An arginine, long and positively charged, sits on a strand of the putative bacterial chaperone CsaA, in a patch where strands meet loops. That patch is the site for the nanobody followed here. The structures and the changes in binding all come from computation, not experiment.

The target, CsaA: MFCSGRRPTAPGGGMQTISWNEFELVELRTGTVLDVQEFPQARTPAYIITVDFGDEIGVKKTSARVTHLYSRESLVGRQVLGVVNFPPRQIGPVRSEFLLTGFVQGDGSVVLAVPERPVANGLKLA

The starting nanobody: QVQLVESGGGLVQTGDSLRLSCAASGRISDKYDMGWFRQAPGKERELVAAISLYDGSTYYADFAKGRFTISRDNAKNMLYLRMSSLKPEDTAVYYCAAWDSDPDFSNPGGKEYWGQGTQVTVSS

Predicted structure:
Amino acid sequence: MFCSGRRPTAPGGGMQTISWNEFELVELRTGTVLDVQEFPQARTPAYIITVDFGDEIGVKKTSARVTHLYSRESLVGRQVLGVVNFPPRQIGPVRSEFLLTGFVQGDGSVVLAVPERPVANGLKLA
Amino acid sequence: QVQLVESGGGLVQTGDSLRLSCAASGRISDKYDMGWFRQAPGKERELVAAISLYDGSTYYADFAKGRFTISRDNAKNMLYLRMSSLKPEDTAVYYCAAWDSDPDFSNPGGKEYWGQGTQVTVSS
């Protein structure tokens, strides 16, 4: 567990507020899935997913636990939202370069966050 | 707090063998992998081999298969890389590392630990 740098909780148990600058620090960008590979080395079922985030950011790779709801074929060509400004992390033999975003459900499955309509790759979420 | 210290590097001839050692100080969770990376001048750092602290399973980069063997000694808290049939293209700084191999959304990962590296130079 990583607890360093946590902001104080507001009185009365309410949700902590953030500044506009804090929101802008997170680089959430649109991308298109180029390739999905099985990840048999993963301890928790996962795919290795390659995403094109456009010319400025480029192509990035990650490990993602999205095997419950998605086949490899259903992911290729799909647009997604990724956080591209975390430090890279080693996940087994894979150097994970972005966070594929989604919603973790009660059974542990993940529903991906996606653009509602086709958009250019590399657009920043505002 | 974990510290990793590599040893065993040096200058060798093409075809020689070397064994690199990595001493880990402090406790490393069995959720972690340990492994070796290398970085040649002008190139990006690349994974050479890894071993799971959970079940001992191993992974090797294609260039290492058949020539390099990763192993560990849990009692001594040591990680090894035996390198054989060395080639000039194996010349690099070799780093020992440990990382959380199975982070989740509620804990996006523990610390990564890196040694300072040991130079391996393979002359033709």

Numbering runs sequentially along each chain, not by an antibody scheme. Substitutions are always in the nanobody, and each mutant is built on the running best and compared with it.

What do Y54->S in CDR2 and G110->S in CDR3 do? The starting design has no reliable placement, so neither old residue has known contacts. Predicted affinity rises, and this mutant becomes the running best. S54 grazes target R43, while S110 hydrogen-bonds to target R89. Small hydroxyl groups may suit these arginines, though either substitution could be responsible.

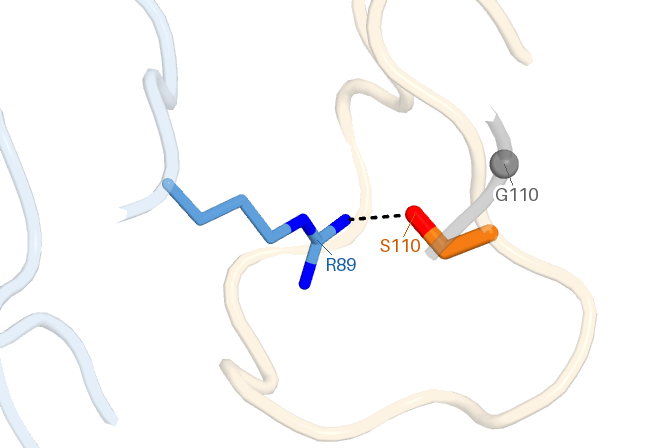
G110->S beside target R89, with the old side chain gray, the new one orange and the target's residues blue. Throughout, dashed lines are the polar contacts of just the one model drawn; the text follows the consensus of the predictions, so the two can differ.

How about Y32->F in CDR1 with Y59->H in CDR2? Y32 has no lasting contact, and Y59 rests against target Q41. Computed binding goes down, and the model cannot place the mutant with confidence. Histidine may cover Q41 less well, but the two effects cannot be separated.

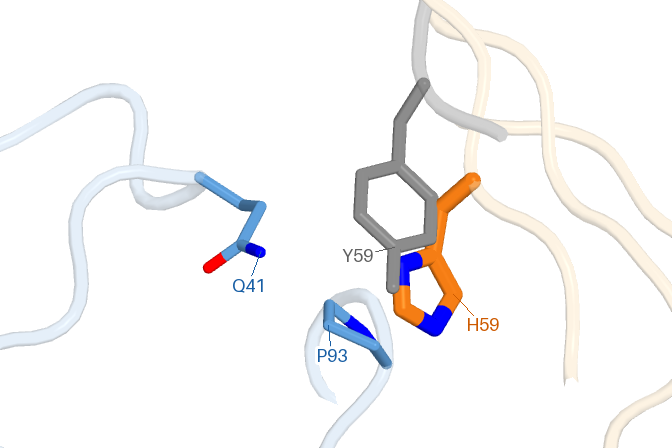
Y59->H, with target Q41 and P93.

What happens with S101->G, at a CDR3 position that leans on target R43? The predicted effect is negative, and the pose becomes uncertain. Glycine probably gives up that contact and loosens the loop.

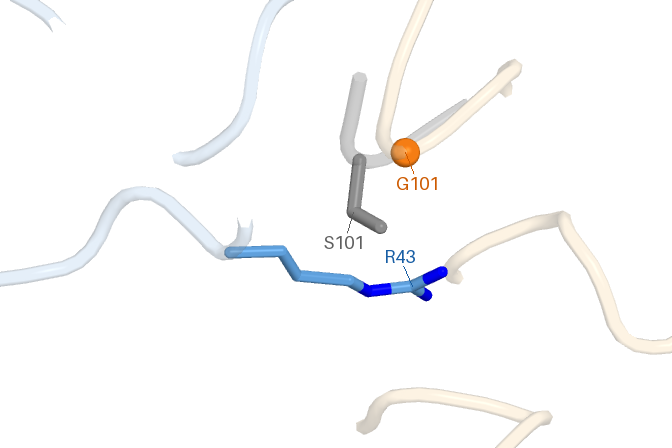
S101->G, with target R43.

What comes of pairing F105->G with S110->P in CDR3? F105 nestles among target F86, R89, S96, F98 and L99, and S110 hydrogen-bonds to R89. Predicted affinity falls steeply, with no dependable pose. Glycine would vacate a largely hydrophobic pocket and proline has no hydroxyl, so both may contribute.

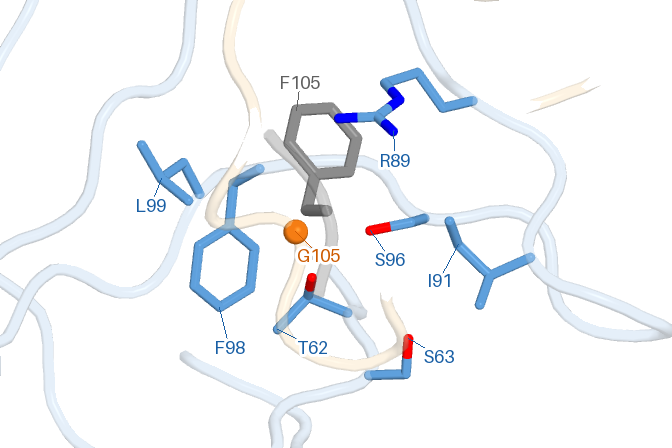
F105->G, with target residues including R89, F98 and L99.

Next door, where S106 just brushes target L99, what does S106->D do? Predicted affinity is lower, and the placement is unclear. A carboxylate is probably costly beside a greasy leucine, although so faint a contact explains little.

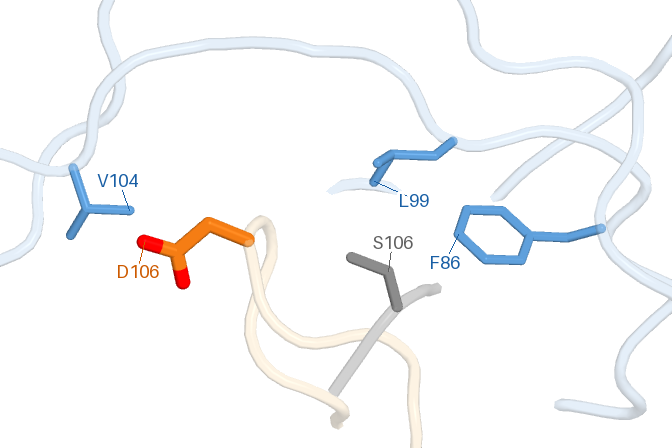
S106->D laid onto the earlier design's pose, with target F86, L99 and V104.

And D100->E together with F105->G? The backbone of D100 in CDR3 hydrogen-bonds to target R89, and F105 occupies its pocket. The predicted effect is strongly negative, with no settled pose. Both mutants carrying G105 fare very poorly, which suggests the ring matters, though neither isolates it.

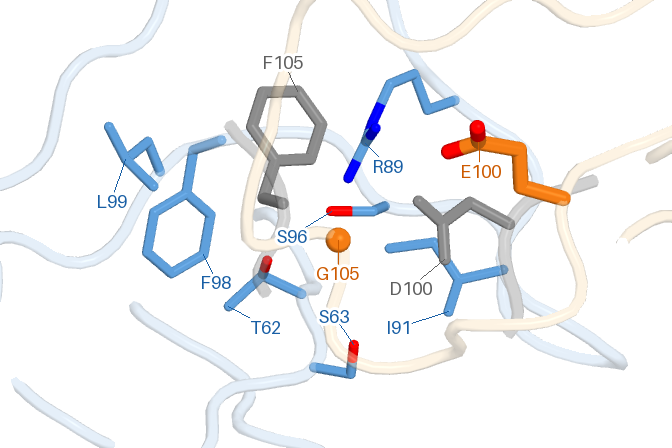
F105->G and D100->E, with target residues including R89, F98 and L99.

How does CDR3 respond to P103->M and D104->G? P103 lies against target A42, A46 and R65, with a backbone hydrogen bond to S63. D104 has a salt bridge to target R65 and a backbone hydrogen bond to R89. Computed binding goes down, and the pose is in doubt. Losing a rigid proline while gaining a flexible glycine may unsettle the loop.

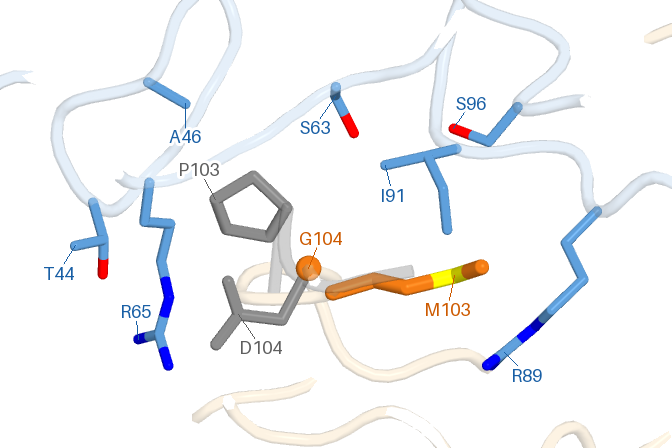
P103->M and D104->G, with target residues including A46, S63, R65 and R89.

What about D102->S with S110->N? D102, also in CDR3, forms a salt bridge with target R65, and S110 hydrogen-bonds to R89. Predicted affinity falls, leaving no trustworthy placement. The lost charge, the larger amide or both could be the cause.

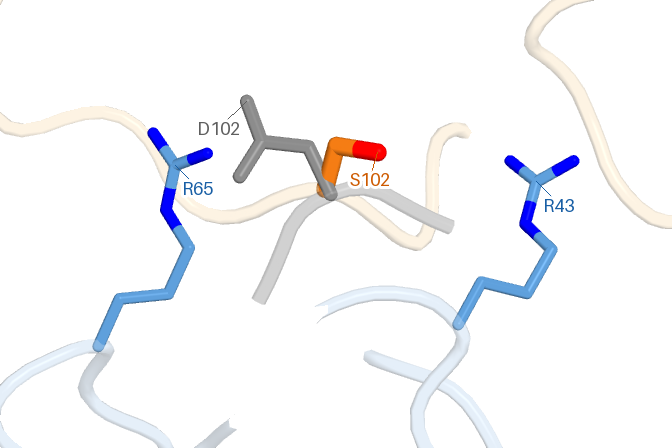
D102->S, with target R43 and R65.

What is the effect of F105->M and S106->I? F105 sits in the pocket by target F86 and F98, and S106 skims L99. The predicted effect is negative, and the nanobody's position is unresolved. Both newcomers are hydrophobic, so shape may matter as well as greasiness.

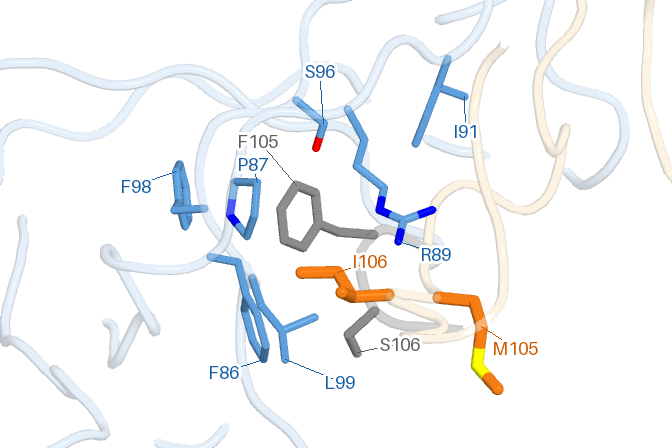
F105->M and S106->I, with target residues including F86, F98 and L99.

How do K31->Y and Y59->V fare? K31 in CDR1 makes a backbone hydrogen bond to target R43, and Y59 lies on Q41. Predicted affinity is much lower, without a credible pose. Valine may be too short to reach Q41, or tyrosine may crowd CDR1.

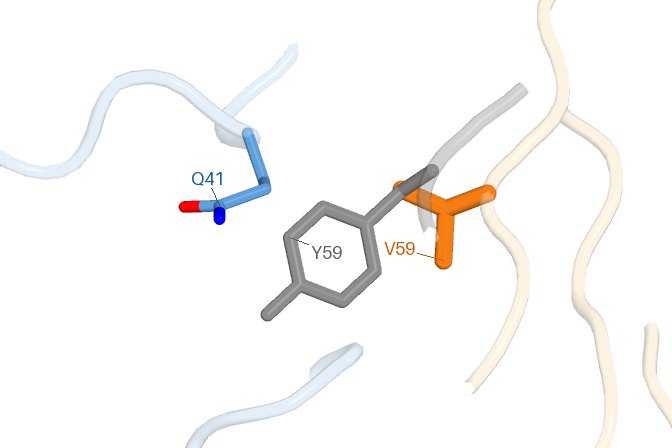
Y59->V, with target Q41.

What if Y59->L accompanies D102->S? The old residues supply the packing on target Q41 and a salt bridge to R65. Computed binding is essentially unchanged, and the running best stays. L59 still meets Q41, and S102 makes a backbone hydrogen bond to target R89. That salt bridge looks dispensable here, which casts suspicion on S110->N in the earlier pair.

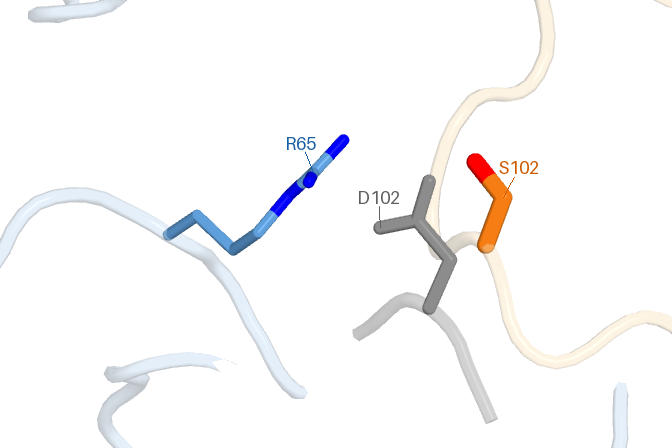
D102->S, with target R65.

Where do Y32->L and S106->Y lead? Y32 has no persistent partner, and S106 only grazes target L99. Predicted affinity falls, and no convincing pose emerges. These sparse contacts do not explain the result, though every replacement tried at 106 is larger than serine.

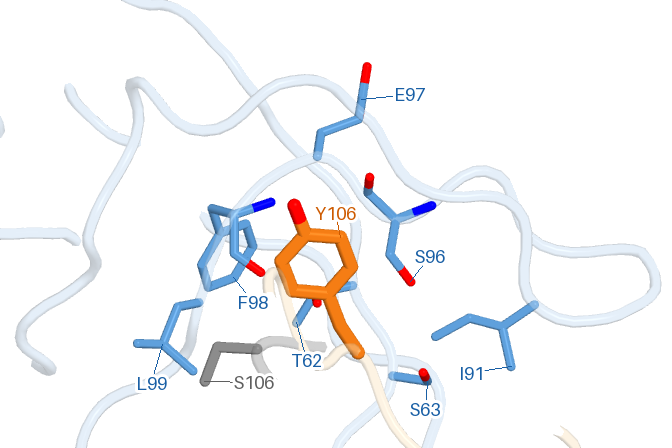
S106->Y laid onto the earlier design's pose, with target residues including F98 and L99.

What follows from K31->E and S52->H? K31 has its backbone hydrogen bond to target R43, while S52 in CDR2 makes no steady contact. Computed binding goes up sharply, and both substitutions join the running best. H52 hydrogen-bonds to the backbone of target Q41 and lies against R43, apparently bridging a gap serine could not. E31 has no stable contact, but swapping positive charge for negative may help near so many arginines. Neither is tested alone.

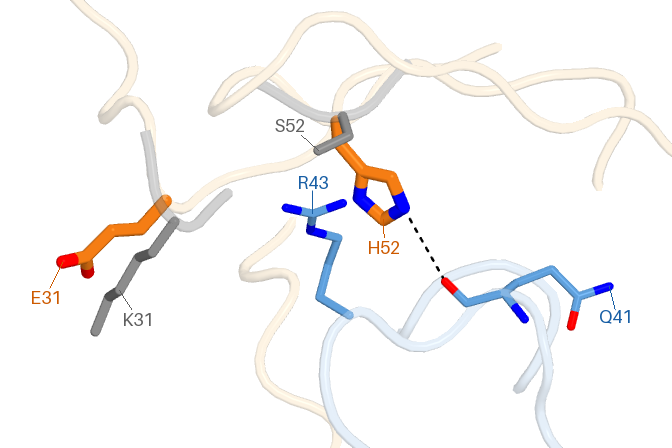
S52->H and K31->E, with target Q41 and R43.

How about D55->W with D104->E? D55 in CDR2 forms a salt bridge with target R43, and D104 now only brushes R65, R89 and L99. Predicted affinity falls a long way, and the placement is unreliable. Tryptophan cannot keep the salt bridge, and the longer glutamate may fit poorly too.

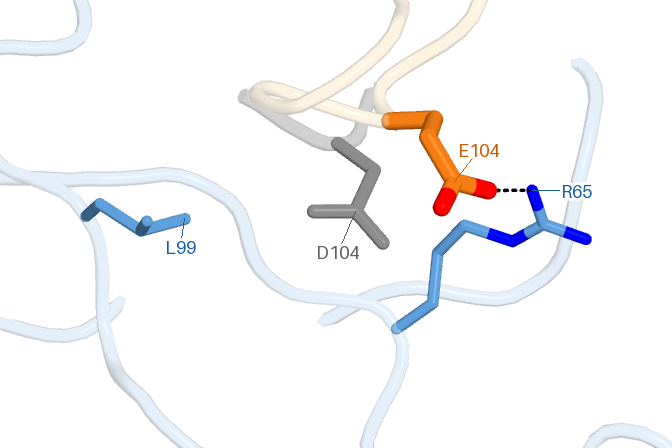
D104->E, with target R65 and L99.

What does D102->E do, given the aspartate's salt bridge to target R65? The predicted effect is about neutral, so it is not carried forward. E102 keeps the bridge, packs against target R43 and R65, and hydrogen-bonds to T44. The extra contacts bring no evident gain, perhaps because a longer side chain costs more to hold still.

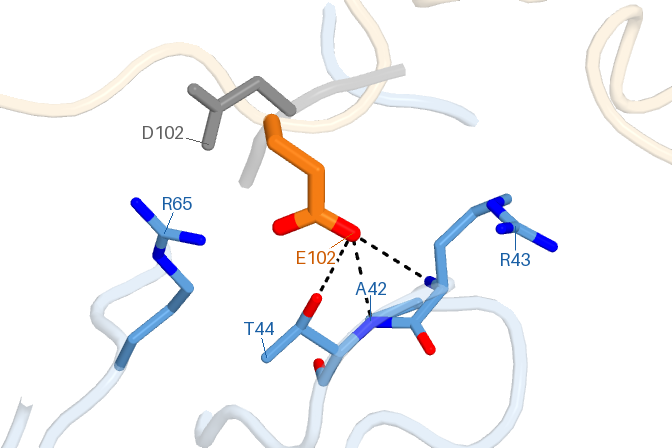
D102->E, with target A42, R43, T44 and R65.

And D104->S alone, where the aspartate lightly touches target R65, R89 and L99? Predicted affinity is higher, making this the running best. S104 hydrogen-bonds to R65, while nanobody P103 gains packing on target A42 and S106 on L99. A small, neutral hydroxyl seems to let the loop settle closer.

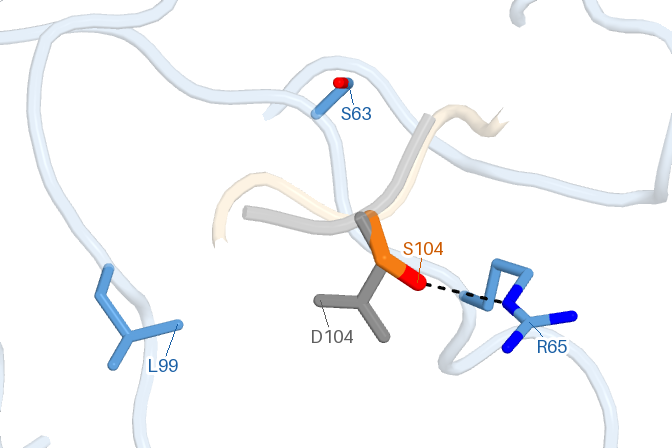
D104->S, with target S63, R65 and L99.

What happens with Y59->F and F105->R? Y59 rests on target Q41, and F105 is surrounded by F86, R89, S96, E97, F98 and L99. The predicted effect is heavily negative. F59 keeps its contact, but R105 brings positive charge close to target R89. Elsewhere, H52 and S54 lose hydrogen bonds to target Q41 and R43, and nanobody E112 stops packing on target Q90. Repulsion in the pocket is the likelier cause.

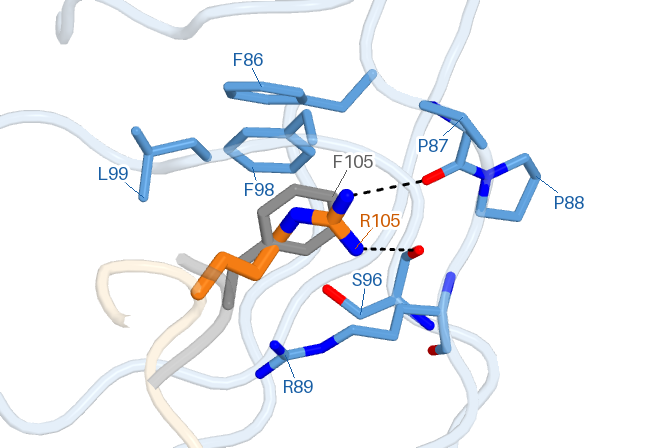
F105->R, with target residues including F86, R89, F98 and L99.

The best design overall carries K31->E, S52->H, Y54->S, D104->S and G110->S. Its predicted affinity is far higher than the start's, and its modelled interface is confident.

Its sequence: QVQLVESGGGLVQTGDSLRLSCAASGRISDEYDMGWFRQAPGKERELVAAIHLSDGSTYYADFAKGRFTISRDNAKNMLYLRMSSLKPEDTAVYYCAAWDSDPSFSNPGSKEYWGQGTQVTVSS

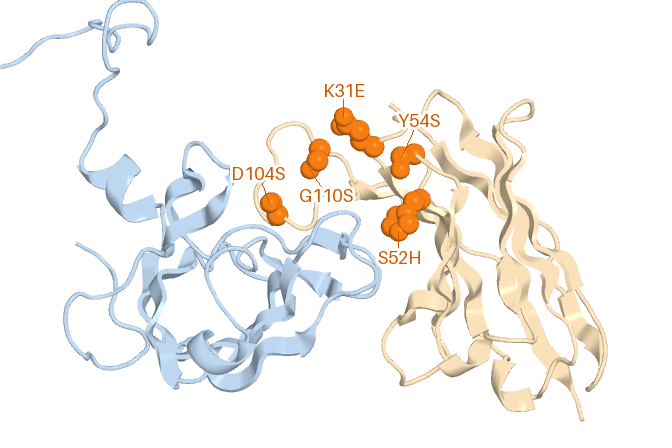
The final complex, with the target pale blue, the nanobody pale orange and side chains that differ from the start as orange spheres.

The predictions favor a CDR3 with phenylalanine at 105, in the pocket by target F86, F98 and L99, and proline at 103, against target F39, A42, A46 and R65. Serines suit 101, 104 and 106, meeting target R43, R65 and L99 respectively. Position 102 accepts either acid, and in one pairing serine.

In CDR2, the favored arrangement surrounds target R43 with H52, S54 and the acidic D55, while tyrosine or perhaps leucine at 59 covers Q41. The model also places nanobody F37, W99, E112 and W114 on target Q90, L47 on P93, and E112 in a salt bridge with R95, though none of these positions is varied.

The predictions argue against positive charge near target R89 and an acid at 106. With less certainty, since most of the evidence comes from pairs, they also discourage glycines at the CDR3 contact positions, bulk at 55 or 106, and any loss of the ring at 105.